Biochemist: What is the target, and where does the antibody sit?

Structural biologist: It is a bacterial DUF6894 domain-containing protein, possibly just one domain of it. The site spans strands, a loop and a helix, mixing charged and hydrophobic side chains. All structures and outcomes here are computed predictions, untested by experiment.

Biochemist: The target sequence is: MPIFFIHSRRGGEIVRDVEGQELPGLEAAQAAATATVRELLADEIKHAKGPTLEAMIIADENGKELMTVRAKDILPEPLK

The starting antibody Fv is: VH: DVQLKQSGPGLVQPSQSLSITCTVSGFSLTTYGVHWVRQSPGKGLEWLGVIRGSGKTKYNAAFISRLTISKDNSKSQVFFKMNSLQANDTGIYYCGRRHAIRSFAYWGQGTSVTVSS VL: DIQMTQTTSSLSASLGDRVTISCRASQDIDKYVNWYQQKPDGTVKLLIYYTSILLSGVPSRFSGSGSGTDYSLTISNLEQEDIATYFCQQFESPPLTFGGGTKLEIK

Predicted complex (target, then binder):
Amino acid sequence: MPIFFIHSRRGGEIVRDVEGQELPGLEAAQAAATATVRELLADEIKHAKGPTLEAMIIADENGKELMTVRAKDILPEPLK
Amino acid sequence: DVQLKQSGPGLVQPSQSLSITCTVSGFSLTTYGVHWVRQSPGKGLEWLGVIRGSGKTKYNAAFISRLTISKDNSKSQVFFKMNSLQANDTGIYYCGRRHAIRSFAYWGQGTSVTVSS
Amino acid sequence: DIQMTQTTSSLSASLGDRVTISCRASQDIDKYVNWYQQKPDGTVKLLIYYTSILLSGVPSRFSGSGSGTDYSLTISNLEQEDIATYFCQQFESPPLTFGGGTKLEIK
Repeated sequence: MPIFFIHSRRGGEIVRDVEGQELPGLEAAQAAATATVRELLADEIKHAKGPTLEAMIIADENGKELMTVRAKDILPEPLK
Repeated sequence: DVQLKQSGPGLVQPSQSLSITCTVSGFSLTTYGVHWVRQSPGKGLEWLGVIRGSGKTKYNAAFISRLTISKDNSKSQVFFKMNSLQANDTGIYYCGRRHAIRSFAYWGQGTSVTVSS
Repeated sequence: DIQMTQTTSSLSASLGDRVTISCRASQDIDKYVNWYQQKPDGTVKLLIYYTSILLSGVPSRFSGSGSGTDYSLTISNLEQEDIATYFCQQFESPPLTFGGGTKLEIK
């Protein structure tokens, strides 16, 4: 089962996922990244401090970027 | 909401086995790994191991010879078994789930384990 | 393995004080540091991830800073509920490792 690395971008900075997740394919990795964006944005709505989540970046074990899940594409229009 | 709930406290005699069940809700065990961490008076917090979404495990080398982590995805349960307990294994044992940013945002309530001498 | 050291094992302070808890890594960990609070009843919460990002629901009197090998957690205007043990944890490289903890008491 392939390993996907789901990194986050905040304030222009990448926080790397060094452990990765074993998932059956890119669609599962996209679903995991989307769920994570929702979790982090829910935290940030209640928050105040720190740079805003911009995106999750899905990479393979060789570091090849496969897909980007942008936070603004997950937010409802009124919250953008 | 993400929750992890652990089986109750344990009293274990020396050289016997410890078994803890971590029941999760609010997420799928096929998507997220579950980690185990313990706190002991002499060593503080120690990472023990992880069972990943795939079922693949990784263990802290100090525990690999006596630690087994397994799961039942359909019951949302993760099973922790550690053999050959000694007095210095006394402590609080936690299951936890990582956020994608490699933080343990979600912790079980802990299982207090006493190994009687 | 990366060792995380909290040289202060316990700390006493008064209500309203500003408290700083230090953590040092055995090598550069590039801000890959989290801070956890363990209450006296054993419950553990993540407070801060990636050096300085505060989780929702964590009071704004908590803050984190640092770079390289040196990191800190600061609590301003100390309150009674802040009685706890505080742990740093690195996530730059497996295995994940924790500091020894700093127990905070209010006198």

How do we refer to residues?

Structural biologist: Numbering is sequential along each chain. Antibody residues carry VH or VL, and all others belong to the target. Each mutant is compared with the baseline, the best design so far.

Biochemist: What happens with VH p.Ser54Asn and VH p.Arg102Pro together?

Structural biologist: Predicted affinity is essentially unchanged, so the baseline stays. In CDR-H2, VH Asn54 keeps the serine's contact with Met1 but loses its hydrogen bond to Glu22. In CDR-H3, VH Arg102 has no stable partner at this stage, whereas the proline rests against Asp17. The antibody shifts, and new contacts with Gln21, Leu23 and Pro24 may offset the lost salt bridge from VH Lys56 to Glu22.

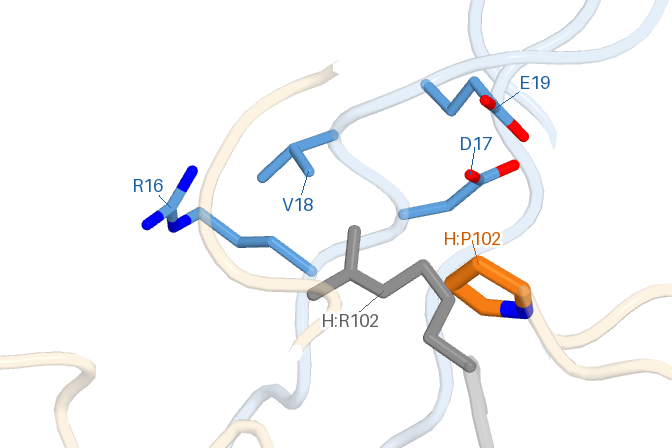
VH p.Arg102Pro beside target Arg16, Asp17, Val18 and Glu19, with the old side chain gray, the new one orange and target residues blue. The close-ups each come from a single predicted structure, whose polar contacts are dashed; the text follows the consensus of the predictions, so the two can differ.

Biochemist: And VH p.Gly53Ser with VH p.Lys56Arg?

Structural biologist: The modelled interface improves, and this becomes the baseline. VH Ser53 hydrogen-bonds to the backbone of Glu22, where glycine had no steady contact, and VH Arg56 preserves the lysine's salt bridge to that glutamate. VH Ser54 adds a backbone hydrogen bond there too. CDR-H2 seems to hold Glu22 more completely, though the swaps' contributions cannot be separated.

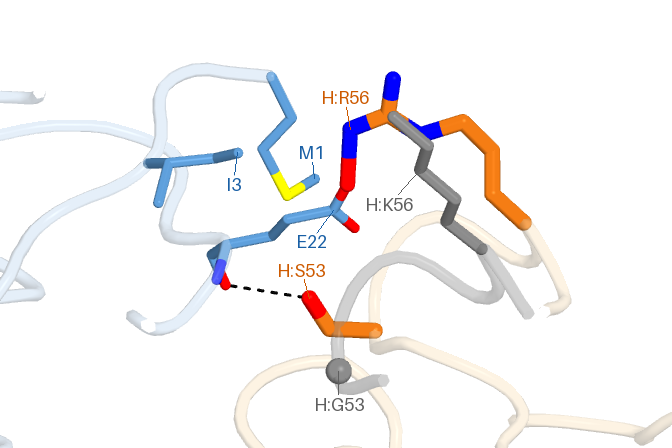
VH p.Gly53Ser and VH p.Lys56Arg with target Met1, Ile3 and Glu22.

Biochemist: What about VH p.Thr30Ser plus VL p.Phe91Trp?

Structural biologist: That is a predicted gain, and both are carried forward. VH position 30, in CDR-H1, has no steady contact either way. In CDR-L3, the phenylalanine lay against Val15, while the bulkier tryptophan only grazes Val15, Arg16 and Val18. The benefit may be indirect: VH His35 now hydrogen-bonds to Glu19, VH Ile101 meets Val15, and VL Tyr49 hydrogen-bonds to Asp43.

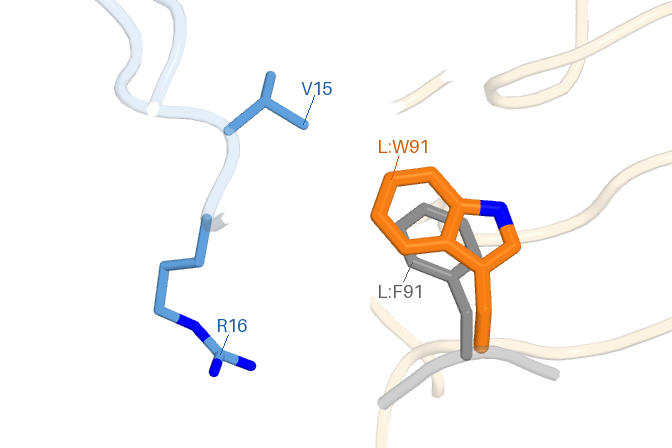
VL p.Phe91Trp near target Val15 and Arg16.

Biochemist: How does VL p.Pro94Arg fare?

Structural biologist: It is expected to reduce affinity, so proline stays. The proline has no steady contact in this baseline, and arginine reaches Glu19, bonding to its backbone. However, VH His99 loses its hydrogen bond to Thr36, and VL Tyr49 its packing against Asp43. Proline's rigid ring may support a CDR-L3 shape worth more than the added contact.

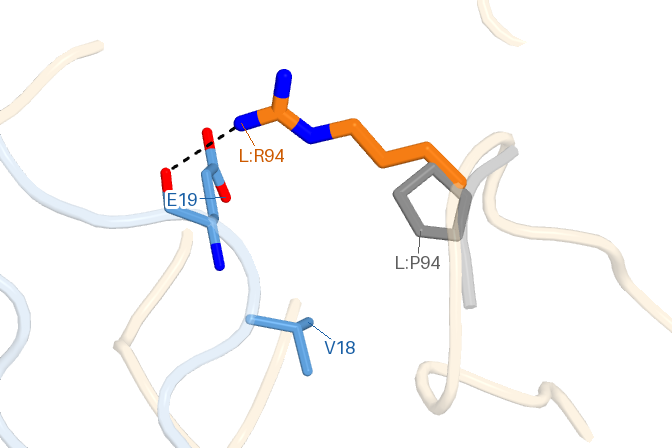
VL p.Pro94Arg beside target Val18 and Glu19.

Biochemist: What does VH p.Arg102Gln do?

Structural biologist: The modelled interface deteriorates sharply, and the swap is dropped. Unlike in the starting design, VH Arg102 now forms salt bridges with Glu39 and Asp43 and lies against Leu40 on the helix. The shorter, neutral glutamine hydrogen-bonds to Asp17 instead. That is probably a poor substitute for a positive charge between acidic side chains.

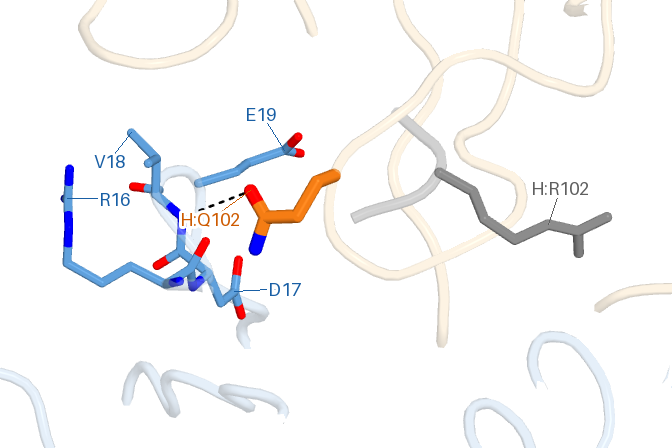
VH p.Arg102Gln near target Arg16, Asp17, Val18 and Glu19, with the old binder overlaid on the new pose.

Biochemist: And VH p.Ile101Leu?

Structural biologist: It gives a predicted loss, so isoleucine remains. This CDR-H3 side chain touches both Val15 on a strand and Leu40 on the helix, while leucine keeps only Val15. Both are hydrophobic and equal in size, so the position of the branch probably decides the fit.

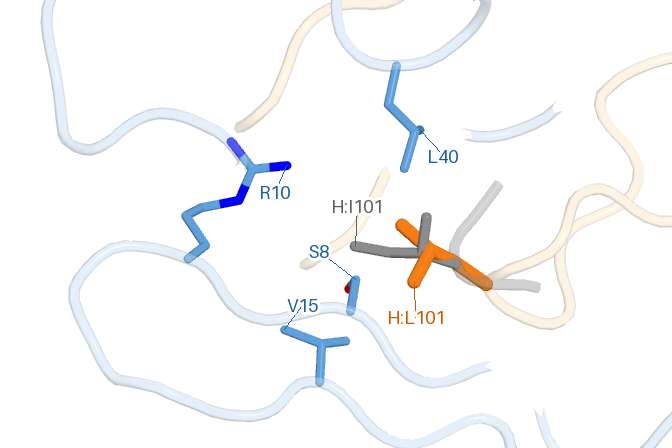
VH p.Ile101Leu among target Ser8, Arg10, Val15 and Leu40.

Biochemist: What comes of VH p.Ala105Asp?

Structural biologist: It is expected to enhance affinity and joins the baseline. Neither side chain makes a steady target contact. Elsewhere, VH Ile101 gains His7 and Ser8 and VH Ser54 settles against Glu22, while VH His99 lets go of Thr36 and VH Tyr32 of Gln21. Aspartate may reshape CDR-H3 from its base, but the contacts do not establish why it helps.

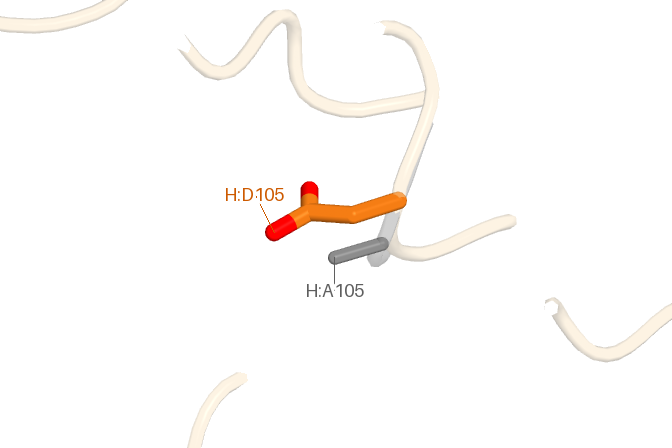
VH p.Ala105Asp, with no target residue close enough to be drawn.

Biochemist: How about VL p.Leu54Ser?

Structural biologist: The modelled interface deteriorates, and leucine is retained. In CDR-L2 it lies against His47, which the small, polar serine merely brushes. VH Ile101 also loses Leu40, and VH Arg102 its bond to the Glu39 backbone. Leucine's nonpolar bulk may steady the antibody along the helix.

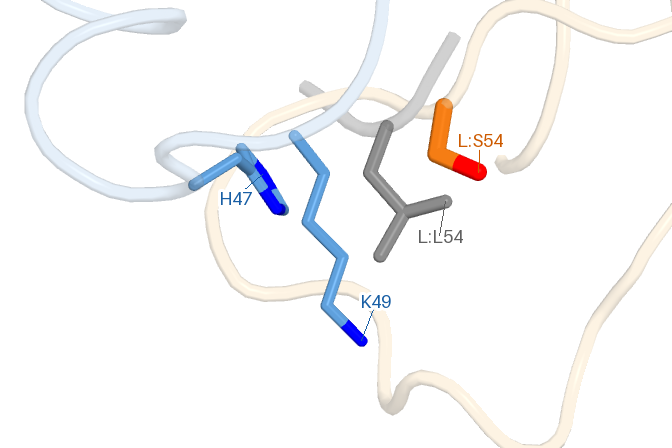
VL p.Leu54Ser near target His47 and Lys49.

Biochemist: What follows from VL p.Tyr49Met with VL p.Ser93Lys?

Structural biologist: A large predicted loss, so neither is kept. VL Tyr49, a framework residue, lays its ring against Leu40 and Asp43 and hydrogen-bonds to that aspartate. Methionine has neither ring nor hydroxyl and makes no lasting contact. VL position 93 stays off the target, and VH His35 loses its bond to Glu19. Removing tyrosine is the likelier cause, though this pair cannot prove it.

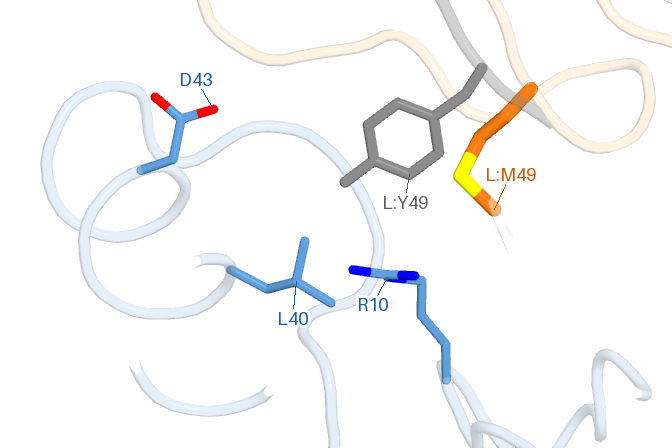
VL p.Tyr49Met with target Arg10, Leu40 and Asp43.

Biochemist: And VH p.Gly33Asn with VL p.Ser93Thr?

Structural biologist: The modelled interface improves, making this the new baseline. Where glycine offered no steady contact, VH Asn33 in CDR-H1 hydrogen-bonds to Glu19 and the backbone of Gly20. A compact amide suits such a loop because it can both donate and accept hydrogen bonds. VL Thr93, like the serine, has no stable partner, so asparagine is the plausible contributor, although it is not tested alone.

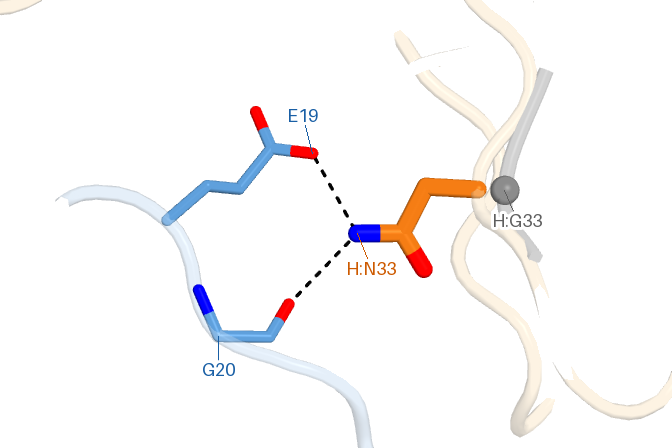
VH p.Gly33Asn beside target Glu19 and Gly20.

Biochemist: What about VH p.Ser53Lys and VH p.Arg98Gly?

Structural biologist: Together they are expected to reduce affinity greatly, and the baseline stands. VH Lys53 trades the serine's bond to the Glu22 backbone for one to Gln21. Glycine in CDR-H3 removes the packing and salt bridge that VH Arg98 gave Glu19, and VH Asn33 loses Gly20. The hold on this acidic loop appears to loosen, and either swap could contribute.

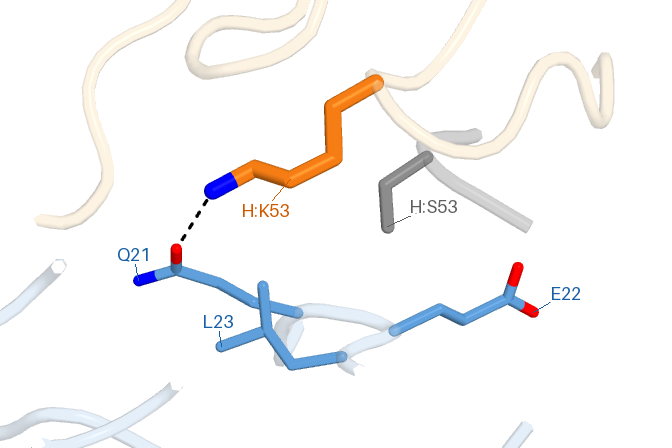
VH p.Ser53Lys near target Gln21, Glu22 and Leu23.

Biochemist: How do VL p.Lys31Arg and VL p.Trp91Arg compare?

Structural biologist: Predicted affinity is about level, and they are not adopted. In CDR-L1, VL Arg31 keeps the lysine's salt bridge to Glu13. VL Arg91 exchanges the tryptophan's contact with Val18 for a hydrogen bond to the Arg16 backbone. Charge is conserved at one position, and a polar contact may balance a hydrophobic one at the other.

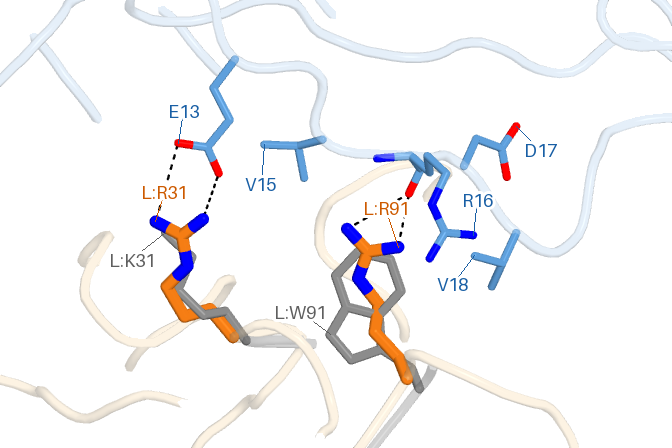
VL p.Lys31Arg and VL p.Trp91Arg with target Glu13, Val15, Arg16, Asp17 and Val18.

Biochemist: What is the effect of VH p.Tyr32Ser?

Structural biologist: There is a predicted loss, so tyrosine stays. Its ring only skims Gln21, Ala32, Ala35 and Glu39, and serine keeps just a faint contact with Gln21. Next door, VH Thr31 gains Leu23 but loses its backbone hydrogen bond to Gln21. The ring may fill space and keep CDR-H1 in position.

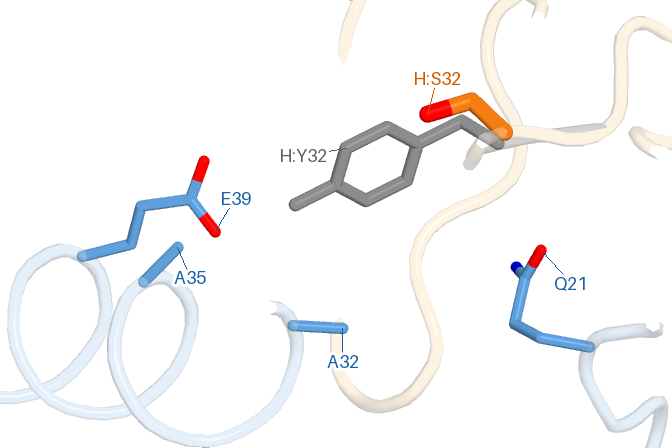
VH p.Tyr32Ser among target Gln21, Ala32, Ala35 and Glu39.

Biochemist: And VH p.Arg102Tyr?

Structural biologist: The modelled interface deteriorates markedly, and arginine is kept. Tyrosine lies against Leu40 but replaces neither the salt bridge to Asp43 nor the hydrogen bond to the Glu39 backbone. VH His99 also loses its bond to Glu39, and VH Ile101 loses His7 and Val15. As with glutamine, a neutral side chain seems unable to anchor CDR-H3 on this acidic helix.

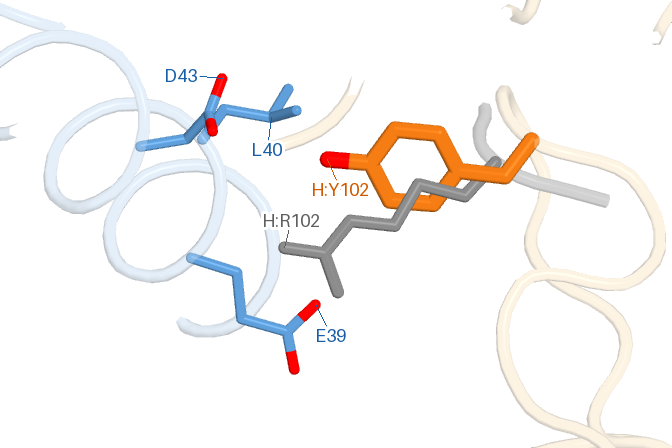
VH p.Arg102Tyr with target Glu39, Leu40 and Asp43.

Biochemist: What happens with VH p.Arg98Leu plus VH p.Arg102Phe?

Structural biologist: They bring a large predicted loss and are discarded. VH Leu98 hardly reaches Glu19, and VH Phe102 only brushes Leu40. The arginines' salt bridges to Glu19 and Asp43 vanish, as do hydrogen bonds to Gly20, Gln21 and Glu39. Hydrophobic groups presumably make poor partners for these carboxylates, though the damage cannot be divided between the swaps.

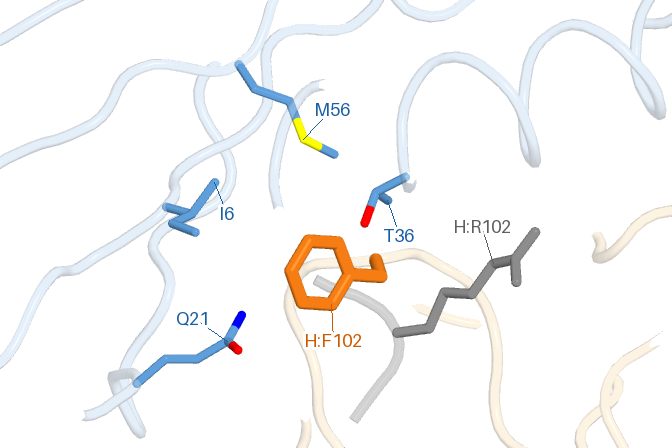
VH p.Arg102Phe near target Ile6, Gln21, Thr36 and Met56, with the old binder overlaid on the new pose.

Biochemist: And VH p.His35Arg with VH p.Arg102Asn?

Structural biologist: This mutant is expected to reduce affinity substantially, so the baseline holds. VH Arg35 turns the histidine's hydrogen bond with Glu19 into a salt bridge, but VH Asn33 loses its bonds to Glu19 and Gly20. VH Asn102 gives up the arginine's hold on Glu39 and Asp43 for Asp17, Val18 and the Glu19 backbone. That resembles the glutamine mutant, so losing the helix anchor could explain it, leaving VH Arg35's own effect unknown.

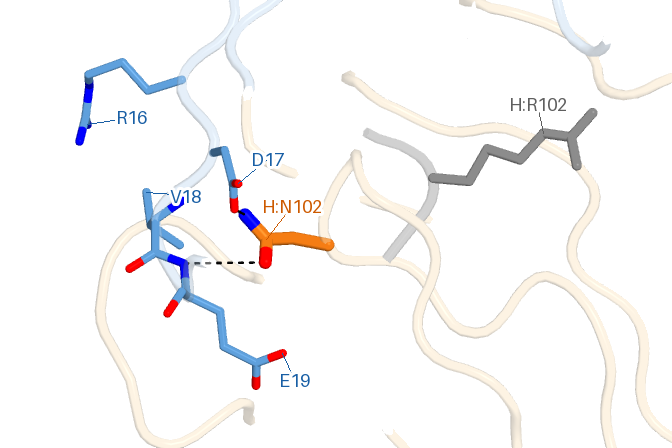
VH p.Arg102Asn near target Arg16, Asp17, Val18 and Glu19, with the old binder overlaid on the new pose.

Biochemist: Which design is best overall?

Structural biologist: The one carrying VH p.Thr30Ser, p.Gly33Asn, p.Gly53Ser, p.Lys56Arg and p.Ala105Asp, with VL p.Phe91Trp and p.Ser93Thr. It is a large predicted gain over the start, with a confidently modelled interface.

Its sequence is: VH: DVQLKQSGPGLVQPSQSLSITCTVSGFSLSTYNVHWVRQSPGKGLEWLGVIRSSGRTKYNAAFISRLTISKDNSKSQVFFKMNSLQANDTGIYYCGRRHAIRSFDYWGQGTSVTVSS VL: DIQMTQTTSSLSASLGDRVTISCRASQDIDKYVNWYQQKPDGTVKLLIYYTSILLSGVPSRFSGSGSGTDYSLTISNLEQEDIATYFCQQWETPPLTFGGGTKLEIK

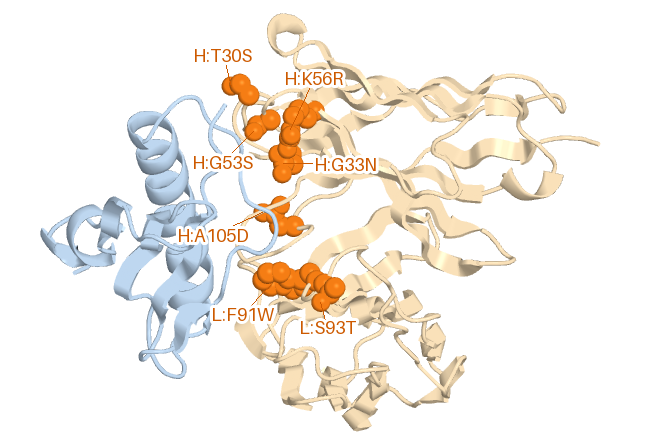
The final complex, with the target pale blue, the binder pale orange and side chains that differ from the start as orange spheres.

Biochemist: So what does this target want from a binder?

Structural biologist: The predictions favor positive charges facing its acidic residues: VH Arg98 at Glu19, VH Arg56 at Glu22, VH Arg97 and VH Arg102 at Glu39 and Asp43, and lysine or arginine at VL position 31 for Glu13. VL Glu92 supplies the opposite charge for Arg16. Compact hydrogen-bonding groups, namely VH Asn33, VH His35, VH Ser53 and VH Ser54, suit the loop from Glu19 to Glu22.

They also favor well-fitted nonpolar surfaces: VH Ile101 between Val15 and Leu40, VL Leu54 against His47, and VL Tyr49 over Leu40 with its hydroxyl bonded to Asp43. VH Asp105, VH Tyr32 and VL Pro94 appear to help indirectly.

Above all, they argue against neutralizing VH Arg102 once it engages the helix. They also discourage shrinking VH Tyr32 or VL Leu54, changing the branching of VH Ile101, and adding a contact at the expense of established ones.